User: The target is a type II toxin-antitoxin system HicB family antitoxin from Eubacteriales Family XIII. Incertae Sedis.

Target sequence: MKYVYPAVLKKDDDGYFISFPDLQNCFTEGEDLSDAIAMAEDVLCLTLYNMEITGESIPEPSDIKEIQPKENETITLICCDTMEYRTYYNSKAVKKTVSIPEWMNEEATAKGINFSALLQESIAEKLGYKVSDNKK

Starting minibinder: MELEFRVDVTVTDDDRTVTATAPGAVVRVHRSRDRLVIAARRREDSEDIAFLITIDPDGNVRVRVFTADGLDVVEGDVTVTVTFV

Predicted structure:
Amino acid sequence: MKYVYPAVLKKDDDGYFISFPDLQNCFTEGEDLSDAIAMAEDVLCLTLYNMEITGESIPEPSDIKEIQPKENETITLICCDTMEYRTYYNSKAVKKTVSIPEWMNEEATAKGINFSALLQESIAEKLGYKVSDNKK
Amino acid sequence: MELEFRVDVTVTDDDRTVTATAPGAVVRVHRSRDRLVIAARRREDSEDIAFLITIDPDGNVRVRVFTADGLDVVEGDVTVTVTFV
Repeated sequence: MKYVYPAVLKKDDDGYFISFPDLQNCFTEGEDLSDAIAMAEDVLCLTLYNMEITGESIPEPSDIKEIQPKENETITLICCDTMEYRTYYNSKAVKKTVSIPEWMNEEATAKGINFSALLQESIAEKLGYKVSDNKK
Repeated sequence: MELEFRVDVTVTDDDRTVTATAPGAVVRVHRSRDRLVIAARRREDSEDIAFLITIDPDGNVRVRVFTADGLDVVEGDVTVTVTFV
């Protein structure tokens, strides 16, 4: 789904801070202007995608004319397409967050166990798939 | 300024985001471009404090702190511990 939200860019000595007035916890930084815009697009898409998959109500974007920038702030519009974002993640890899006992994490990490590889092998076996290198 | 948050954070390789919520804070962990980004916010009736931690490929850590009055950049020692759970 396509979205456009206003963002506030604040320049400082070390680059830019970017925040979205309409979205809670939607902010990032960039080293220069081009990096800041790319980082802003990333966090906007991420935030809206998470709202889509959780079924959370998505706030309507503010009218850019109603946002009053402070000194050293610039208002810009950031675009994002969550359908394109979904296609990118669905076609590459799916990530899962899991919880394990602390002692298990410490011991496995100390032994250099690759958690991602172990999990994929176990899931493939349960599904009846071949575990060999089938993807390039 | 020194800030201490008790937050359980889960970070997976190649995942662009992990969202974890701790008491009194919303924590977001994701990869953007070549950086690991940790964003957390605590919003209360009289407090609105948020921070942004970025870690580049070389392991350099940058911390920024936002307050209710706007965007502040704070330099300080921050210990970031990442535990795979």

All structures and effects on binding here are computed, not measured.

What happens with the binder edits Arg41→Leu, Ala50→Ile, Phe66→Tyr and Thr83→Val?

Advisor: In the starting binder, Arg41 touches target Asn25, Ala50 touches target Phe27, Phe66 meets target Phe17 and Phe27, and Thr83 has no lasting contact. Predicted affinity is about unchanged, so the start remains the template. Ile50 reaches both target rings, but Tyr66 keeps only Phe17 and Leu41 merely grazes Asn25. Gains and losses may cancel.

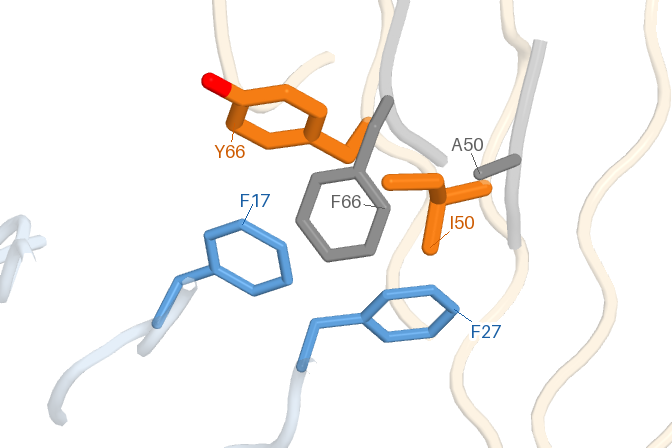
Phe66→Tyr and Ala50→Ile beside target Phe17 and Phe27, with old side chains gray, new ones orange and target residues blue. Here and below, any dashes link polar atoms that lie close in one sampled model; the description keeps to bonds found in a majority of the models.

User: What about Arg16→Lys, Leu52→Phe and Asp69→Ser?

Advisor: Leu52, on strand 5, lies against target Phe27, Thr28 and Glu29. In the loops, Arg16 brushes target Tyr88 and Asp69 has no steady partner. The design is about level by the score, and the template stays. Phe52 adds target Phe17, but the binder shifts and its Arg62 loses a salt bridge to target Glu29, possibly offsetting the extra packing.

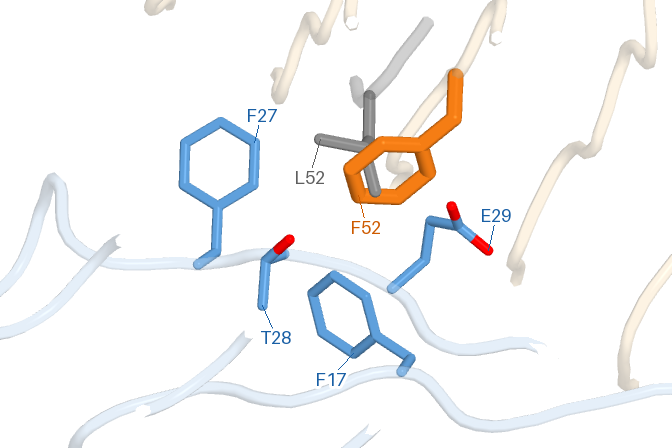
Leu52→Phe with target Phe17, Phe27, Thr28 and Glu29.

User: And Arg33→Gln with Asp72→Arg?

Advisor: Both sit in loops, Arg33 against target Ala38 and Met39, Asp72 without lasting contact. This design is expected to be a stronger binder and becomes the template. In a shifted pose, Gln33 keeps that packing and hydrogen-bonds to target Asp42 through both side chain and backbone. Those bonds may help, as may extra positive charge facing an acidic site, although Arg72 finds no steady partner.

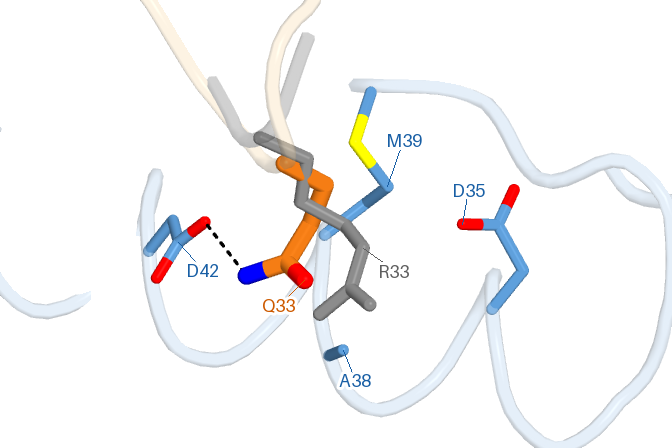
Arg33→Gln with target Ala38, Met39 and Asp42.

User: What does Leu71→Asn do?

Advisor: This loop leucine only grazes target Asp12. Predicted affinity is higher, and the edit is carried forward. Asn71 has no stable contact itself, while binder Ile49 now meets target Phe17 and Phe27, and binder Arg41 meets target Asn25. The benefit may be indirect, through how the binder settles.

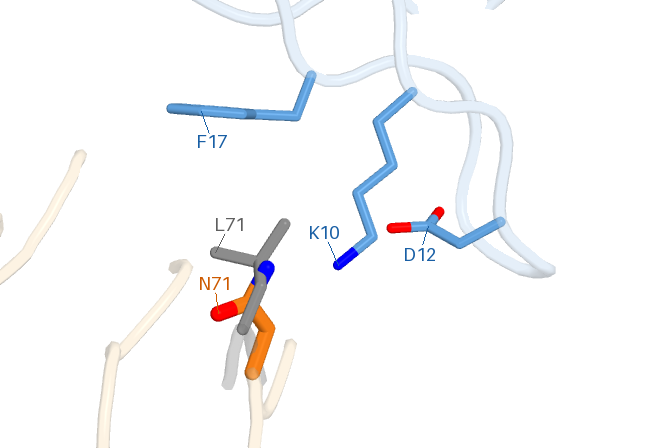
Leu71→Asn with target Lys10, Asp12 and Phe17.

User: How does Leu52→Gly fare?

Advisor: Leu52 now covers target Phe17, Phe27, Thr28 and Glu29. The design is expected to be a far weaker binder and is dropped. No reliable bound arrangement emerges. Glycine probably leaves a hole over the aromatic patch and may also loosen the strand.

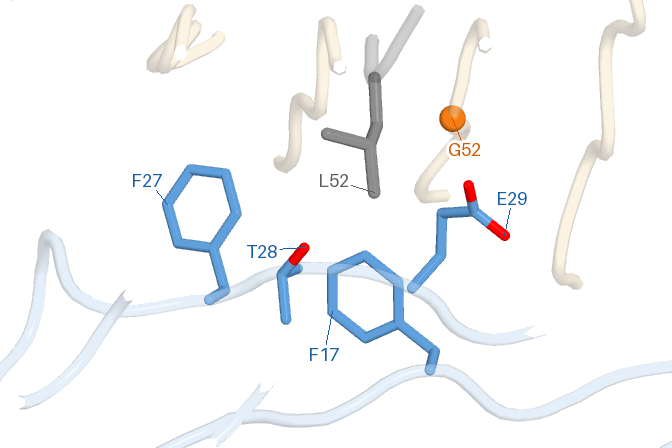
Leu52→Gly with target Phe17, Phe27, Thr28 and Glu29.

User: What about Arg28→Tyr and Arg35→Leu?

Advisor: Arg28, on strand 3, hydrogen-bonds to the backbone of target Asn25 and Phe27. Arg35, on strand 4, forms salt bridges with target Glu31 and Asp35 and leans on Met39. Predicted affinity is much lower, so neither edit is kept. The binder cannot be placed with confidence. Losing both sets of polar contacts is a plausible cause, though their shares are unknown.

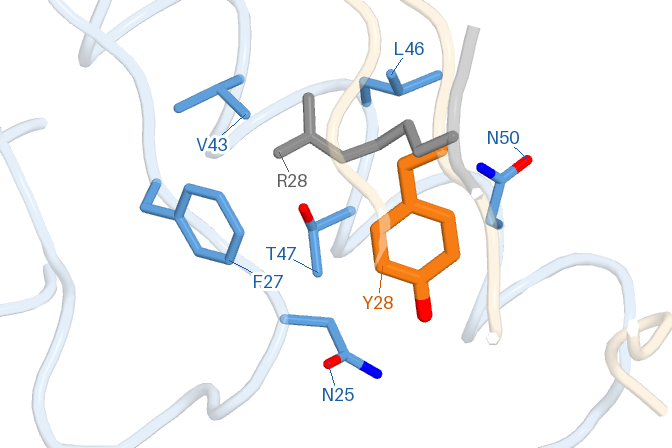
Arg28→Tyr with target Asn25, Phe27 and Leu46.

User: And Arg28→Leu with Val73→Leu?

Advisor: Arg28 holds those same backbone bonds, and loop residue Val73 touches target Asp14. The design is inferior by the score and is set aside. The pose moves, Leu28 rests on target Leu46, and Leu73 has no steady contact. Leucine cannot replace arginine's hydrogen bonds, and binder Ile49 leaves the aromatic patch; either could contribute.

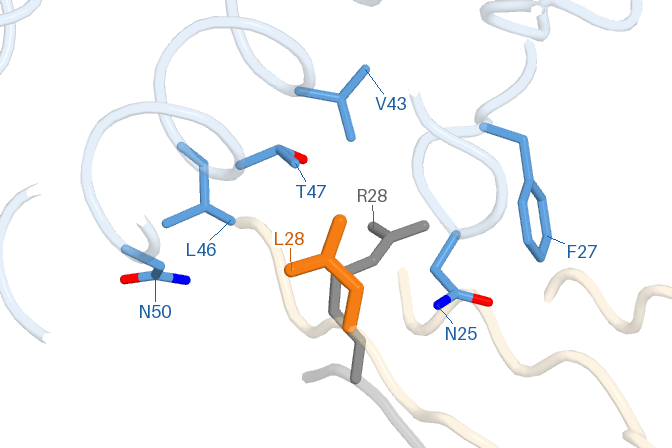
Arg28→Leu with target Asn25, Phe27 and Leu46.

User: What comes of Val29→Ala, Ser32→Ala and Ala50→Gln?

Advisor: Only Ser32, on strand 3, steadily engages the target, touching Met39 and hydrogen-bonding to Asp42. Predicted affinity is far lower, and the template stands. Without a dependable pose, contacts cannot show which edit is responsible.

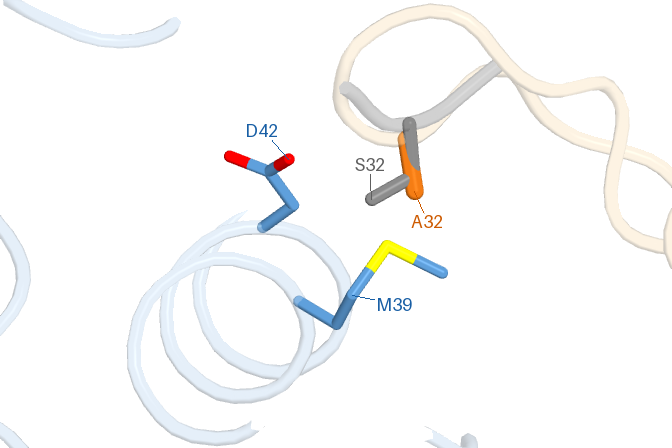
Ser32→Ala with target Met39 and Asp42, the variant laid onto the template's pose.

User: How about Arg28→Ser, Arg41→His, Leu52→Met and Arg62→Glu?

Advisor: Arg28 bonds to the target backbone, Arg41 touches target Asn25, and Leu52 covers the aromatic patch. Arg62, on strand 6, bonds to the backbone of target Asp14 and pairs with Glu29. This design is far inferior by the score and is discarded. Its placement is uncertain. Glu62 could be repelled by those acidic residues, but the other edits also disturb contact sites.

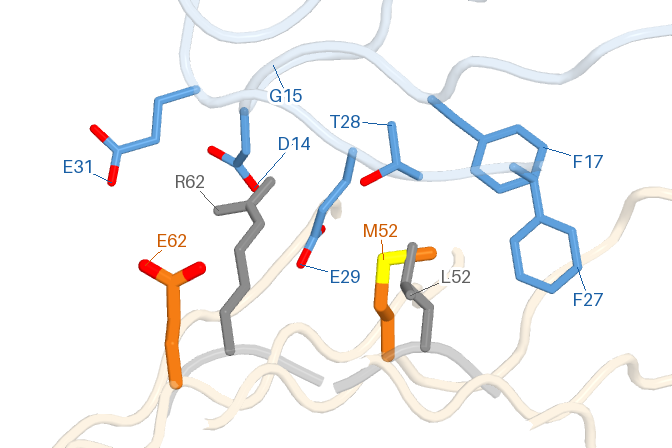
Leu52→Met and Arg62→Glu with target Asp14, Phe17, Phe27 and Glu29.

User: What does Arg28→Ile do alone?

Advisor: It replaces the arginine bonded to the backbone of target Asn25 and Phe27. A much weaker binder is expected, so the template keeps Arg28. Ile28 touches both residues without hydrogen bonds, and binder Thr54 and Arg62 lose packing against target Glu29. In this template, the arginine's bonds seem to help seat the binder.

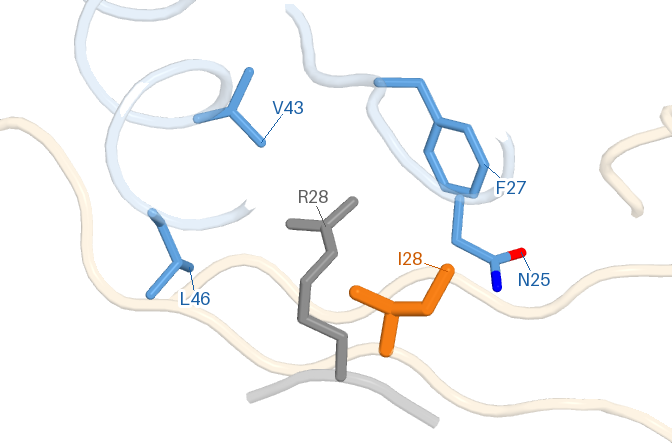
Arg28→Ile with target Asn25, Phe27, Val43 and Leu46.

User: And Arg28→Ile together with Thr17→Arg and Asn60→Arg?

Advisor: Unlike Arg28 with its backbone bonds, Thr17 and Asn60 have no lasting contacts. Predicted affinity is again far lower, and nothing is kept. Ile28 meets target Phe27 and Val43, and Arg17 stays unengaged. Arg60 pairs with target Glu31, but binder Arg35 loses that partner and binder Asp56 comes close to its like charge. The new pairing apparently cannot make up for the losses.

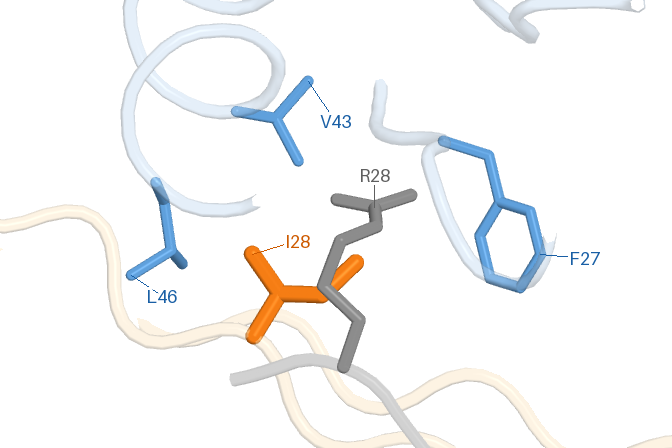
Arg28→Ile with target Phe27, Val43 and Leu46, the old binder laid onto the new pose.

User: What about Arg62→Gln?

Advisor: Arg62 has its salt bridge to target Glu29 and its bond to the Asp14 backbone. The design is expected to be a weaker binder, so arginine stays. The pose shifts and Gln62 scarcely reaches Glu29, suggesting that this acidic spot favors a long, positive side chain.

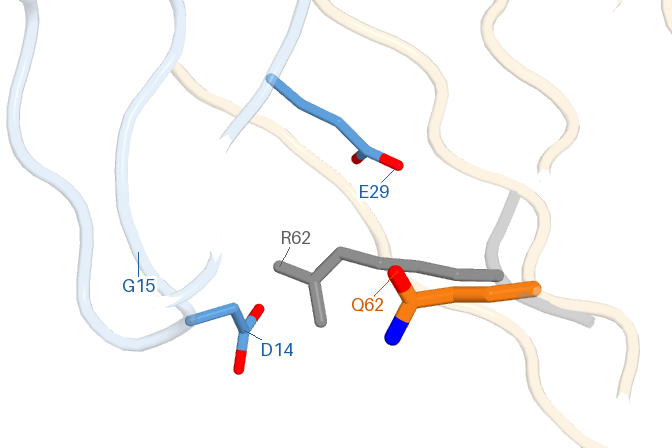
Arg62→Gln with target Asp14, Gly15 and Glu29.

User: What happens with Thr17→Arg, Ser32→Ala, Ala50→Gln and Phe66→Tyr?

Advisor: Ser32 touches target Met39 and bonds to Asp42, Phe66 rests on target Phe17, and Thr17 and Ala50 lack steady contacts. The design is superior by the score and becomes the template. In a shifted pose, Ala32 still fits against Met39 and Asp42, Gln50 reaches target Phe27, and the Tyr66 hydroxyl bonds to target Glu29. Arg17 remains unengaged, while binder Arg28 trades its bond to target Phe27 for one to Thr47. Ala32 and Gln50 fared poorly alongside Val29→Ala, so the combination seems to matter.

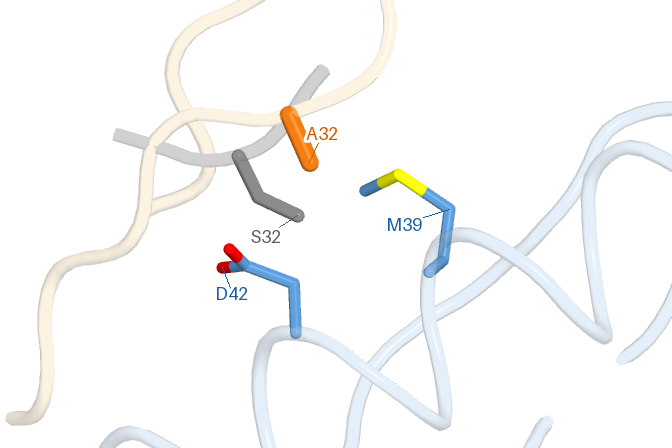
Ser32→Ala with target Met39 and Asp42.

User: How does Arg41→His fare alone?

Advisor: Arg41, on strand 4, now lies across target Asn25 and Phe27. Predicted affinity is lower, and the edit is dropped. His41 hydrogen-bonds to Asn25 but misses Phe27, and binder Arg28 loses packing on target Leu46 and Thr47. Arginine's reach may be worth more than the new bond.

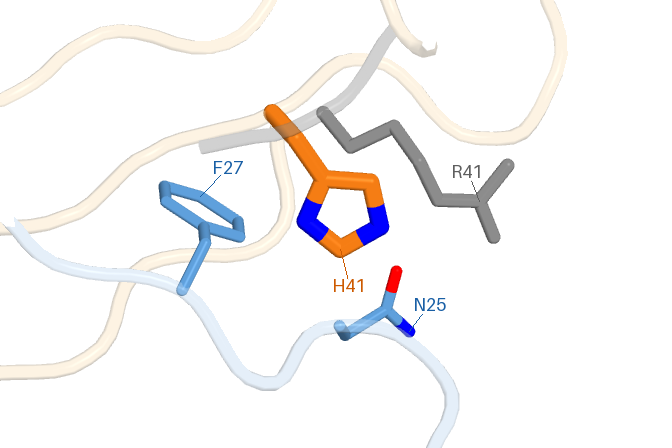
Arg41→His with target Asn25 and Phe27.

User: And Asp13→Glu, Arg17→Asp and Arg35→Glu?

Advisor: Asp13 skims target Lys92, Arg17 has no steady partner, and Arg35 pairs with target Asp35 while touching Met39. By the score this design is far inferior, leaving the template unchanged. Glu13 is unengaged, and Asp17 gains target Leu46 and Asn50. Glu35 sits near target Glu31, so trading a salt bridge for repulsion is the likeliest cause, though it is not isolated.

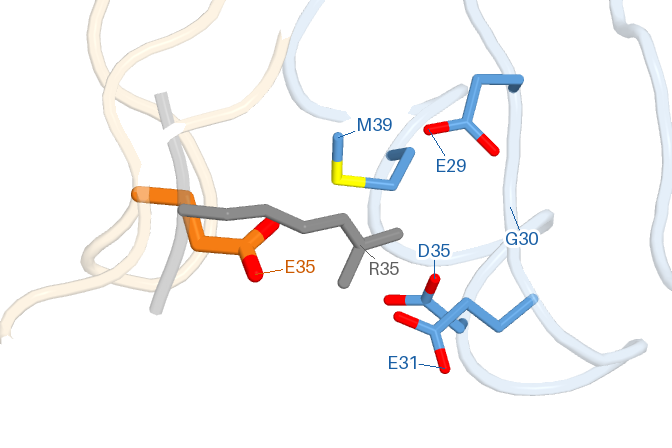
Arg35→Glu with target Glu31, Asp35 and Met39.

User: What does Val26→Arg do?

Advisor: Val26, on strand 3, touches target Asn25. Predicted affinity stays about the same, and the template keeps valine. Arg26 makes the same contact, so its length and charge appear to add little.

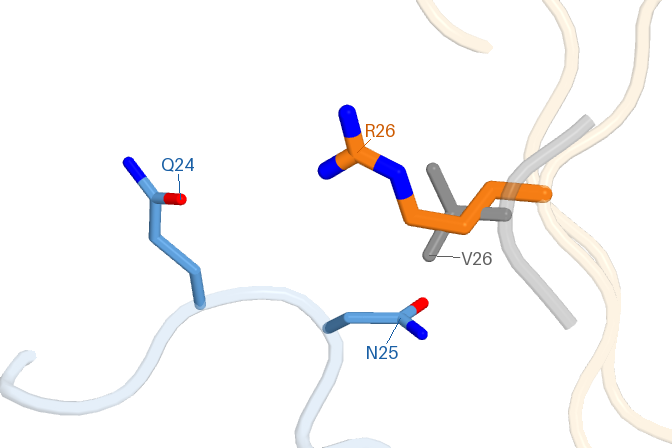
Val26→Arg with target Gln24 and Asn25.

User: What about Arg17→Asp, Arg28→Leu, Ile53→Val and Asn71→Asp?

Advisor: Arg28 bonds to target Thr47 and the Asn25 backbone and touches Leu46. Asn71 now bonds to target Lys10, and the other two have no lasting contacts. The design is expected to be a much weaker binder and is not kept. Leu28 retains only Leu46, and binder His30 loses packing on target Met39 and Asp42. Asp71 pairs with Lys10 but lies near target Asp12. Lost contacts and repulsion may both contribute.

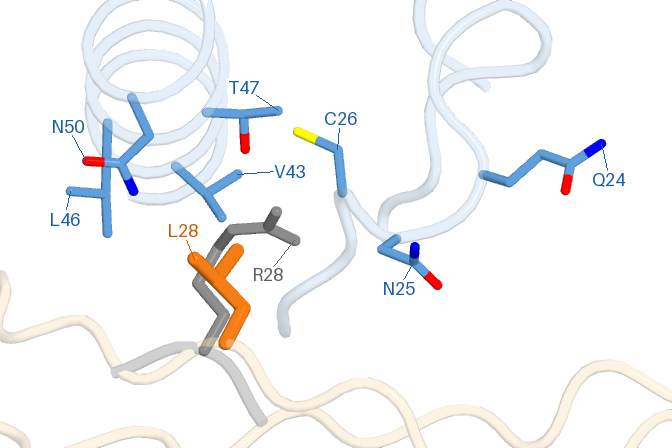
Arg28→Leu with target Asn25, Leu46 and Thr47.

User: And Gln50→Leu?

Advisor: Gln50, on strand 5, rests on target Phe27. Predicted affinity is higher, and Leu50 joins the template. It touches both target Phe17 and Phe27, while binder Arg41 gains a bond to the backbone of target Gln24. A nonpolar side chain probably suits these rings better than an amide.

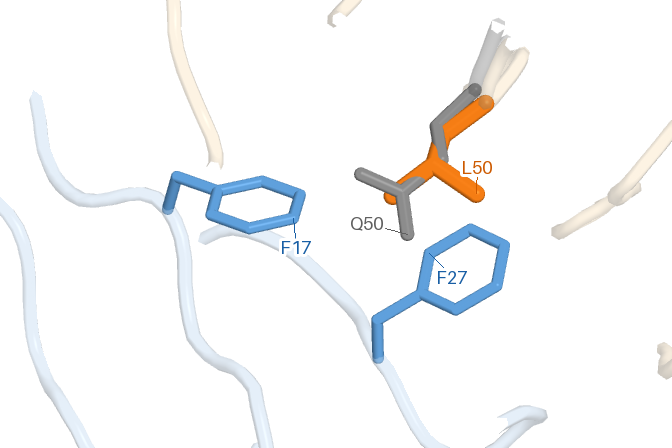
Gln50→Leu with target Phe17 and Phe27.

User: What comes of Arg28→Ile, Val29→Ala and Val73→Leu?

Advisor: Arg28 touches target Asn25 and Thr47 and bonds to the Asn25 backbone. Val29 grazes target Leu46, and Val73 has no steady contact. The design is expected to be a stronger binder and becomes the template. Ile28 nestles against target Asn25, Leu46 and Thr47, Ala29 and Leu73 add no contacts, and binder Arg35 gains a bond to the backbone of target Glu29. Ile28 alone was very costly in an earlier template. The pose has since shifted, perhaps letting packing replace hydrogen bonding, but no single edit can take the credit.

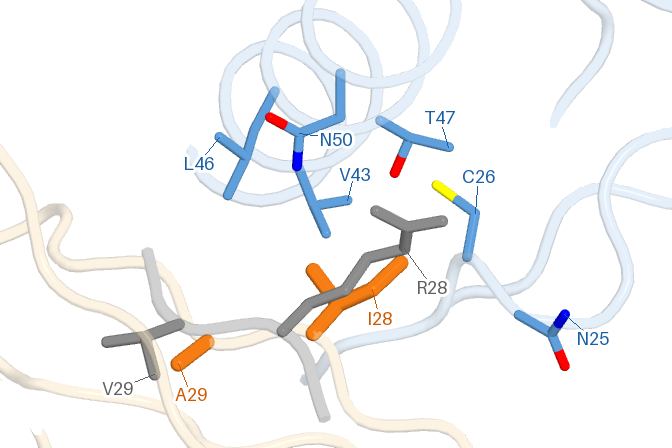
Arg28→Ile and Val29→Ala with target Asn25, Leu46 and Thr47.

User: Which design is best overall?

Advisor: That one, with a confidently modelled interface and predicted affinity far higher than at the start. It carries Thr17→Arg, Arg28→Ile, Val29→Ala, Ser32→Ala, Arg33→Gln, Ala50→Leu, Phe66→Tyr, Leu71→Asn, Asp72→Arg and Val73→Leu.

Final sequence: MELEFRVDVTVTDDDRRVTATAPGAVVIAHRAQDRLVIAARRREDSEDILFLITIDPDGNVRVRVYTADGNRLVEGDVTVTVTFV

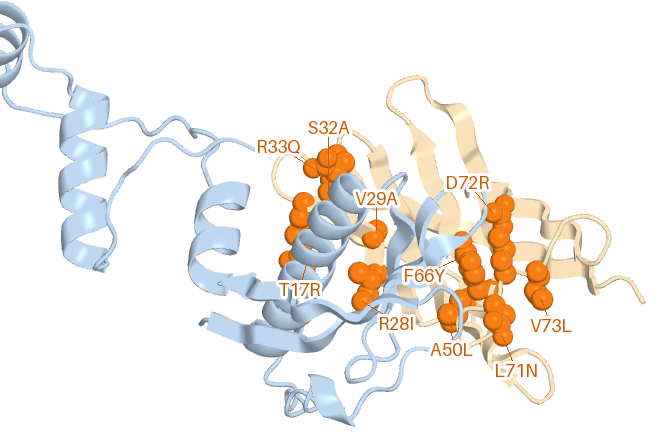
The final complex, with the target pale blue, the binder pale orange and side chains that differ from the start as orange spheres.

User: What does this target want from a binder?

Advisor: The predictions favor nonpolar cover over target Phe17 and Phe27, supplied by binder Leu50, Leu52 and the ring of Tyr66. Around that patch they favor positive charge: binder Arg35 pairs with target Asp35, and binder Arg62, Arg64 and Arg72 serve the acidic group of target Asp12, Asp14 and Glu29. Binder position 41 favors arginine over histidine, apparently for its reach.

Along the target helix bearing Met39 and Asp42, the best design combines packing and hydrogen bonding through binder His30, Ala32 and Gln33. Binder position 28 depends on context: hydrogen-bonding arginine is favored in earlier templates, and isoleucine succeeds only in the final combination.

The predictions argue against stripping the side chain from binder position 52, neutralizing position 62, or placing acidic residues beside the target's own. They also favor judging an edit afresh once the pose or its neighbors change.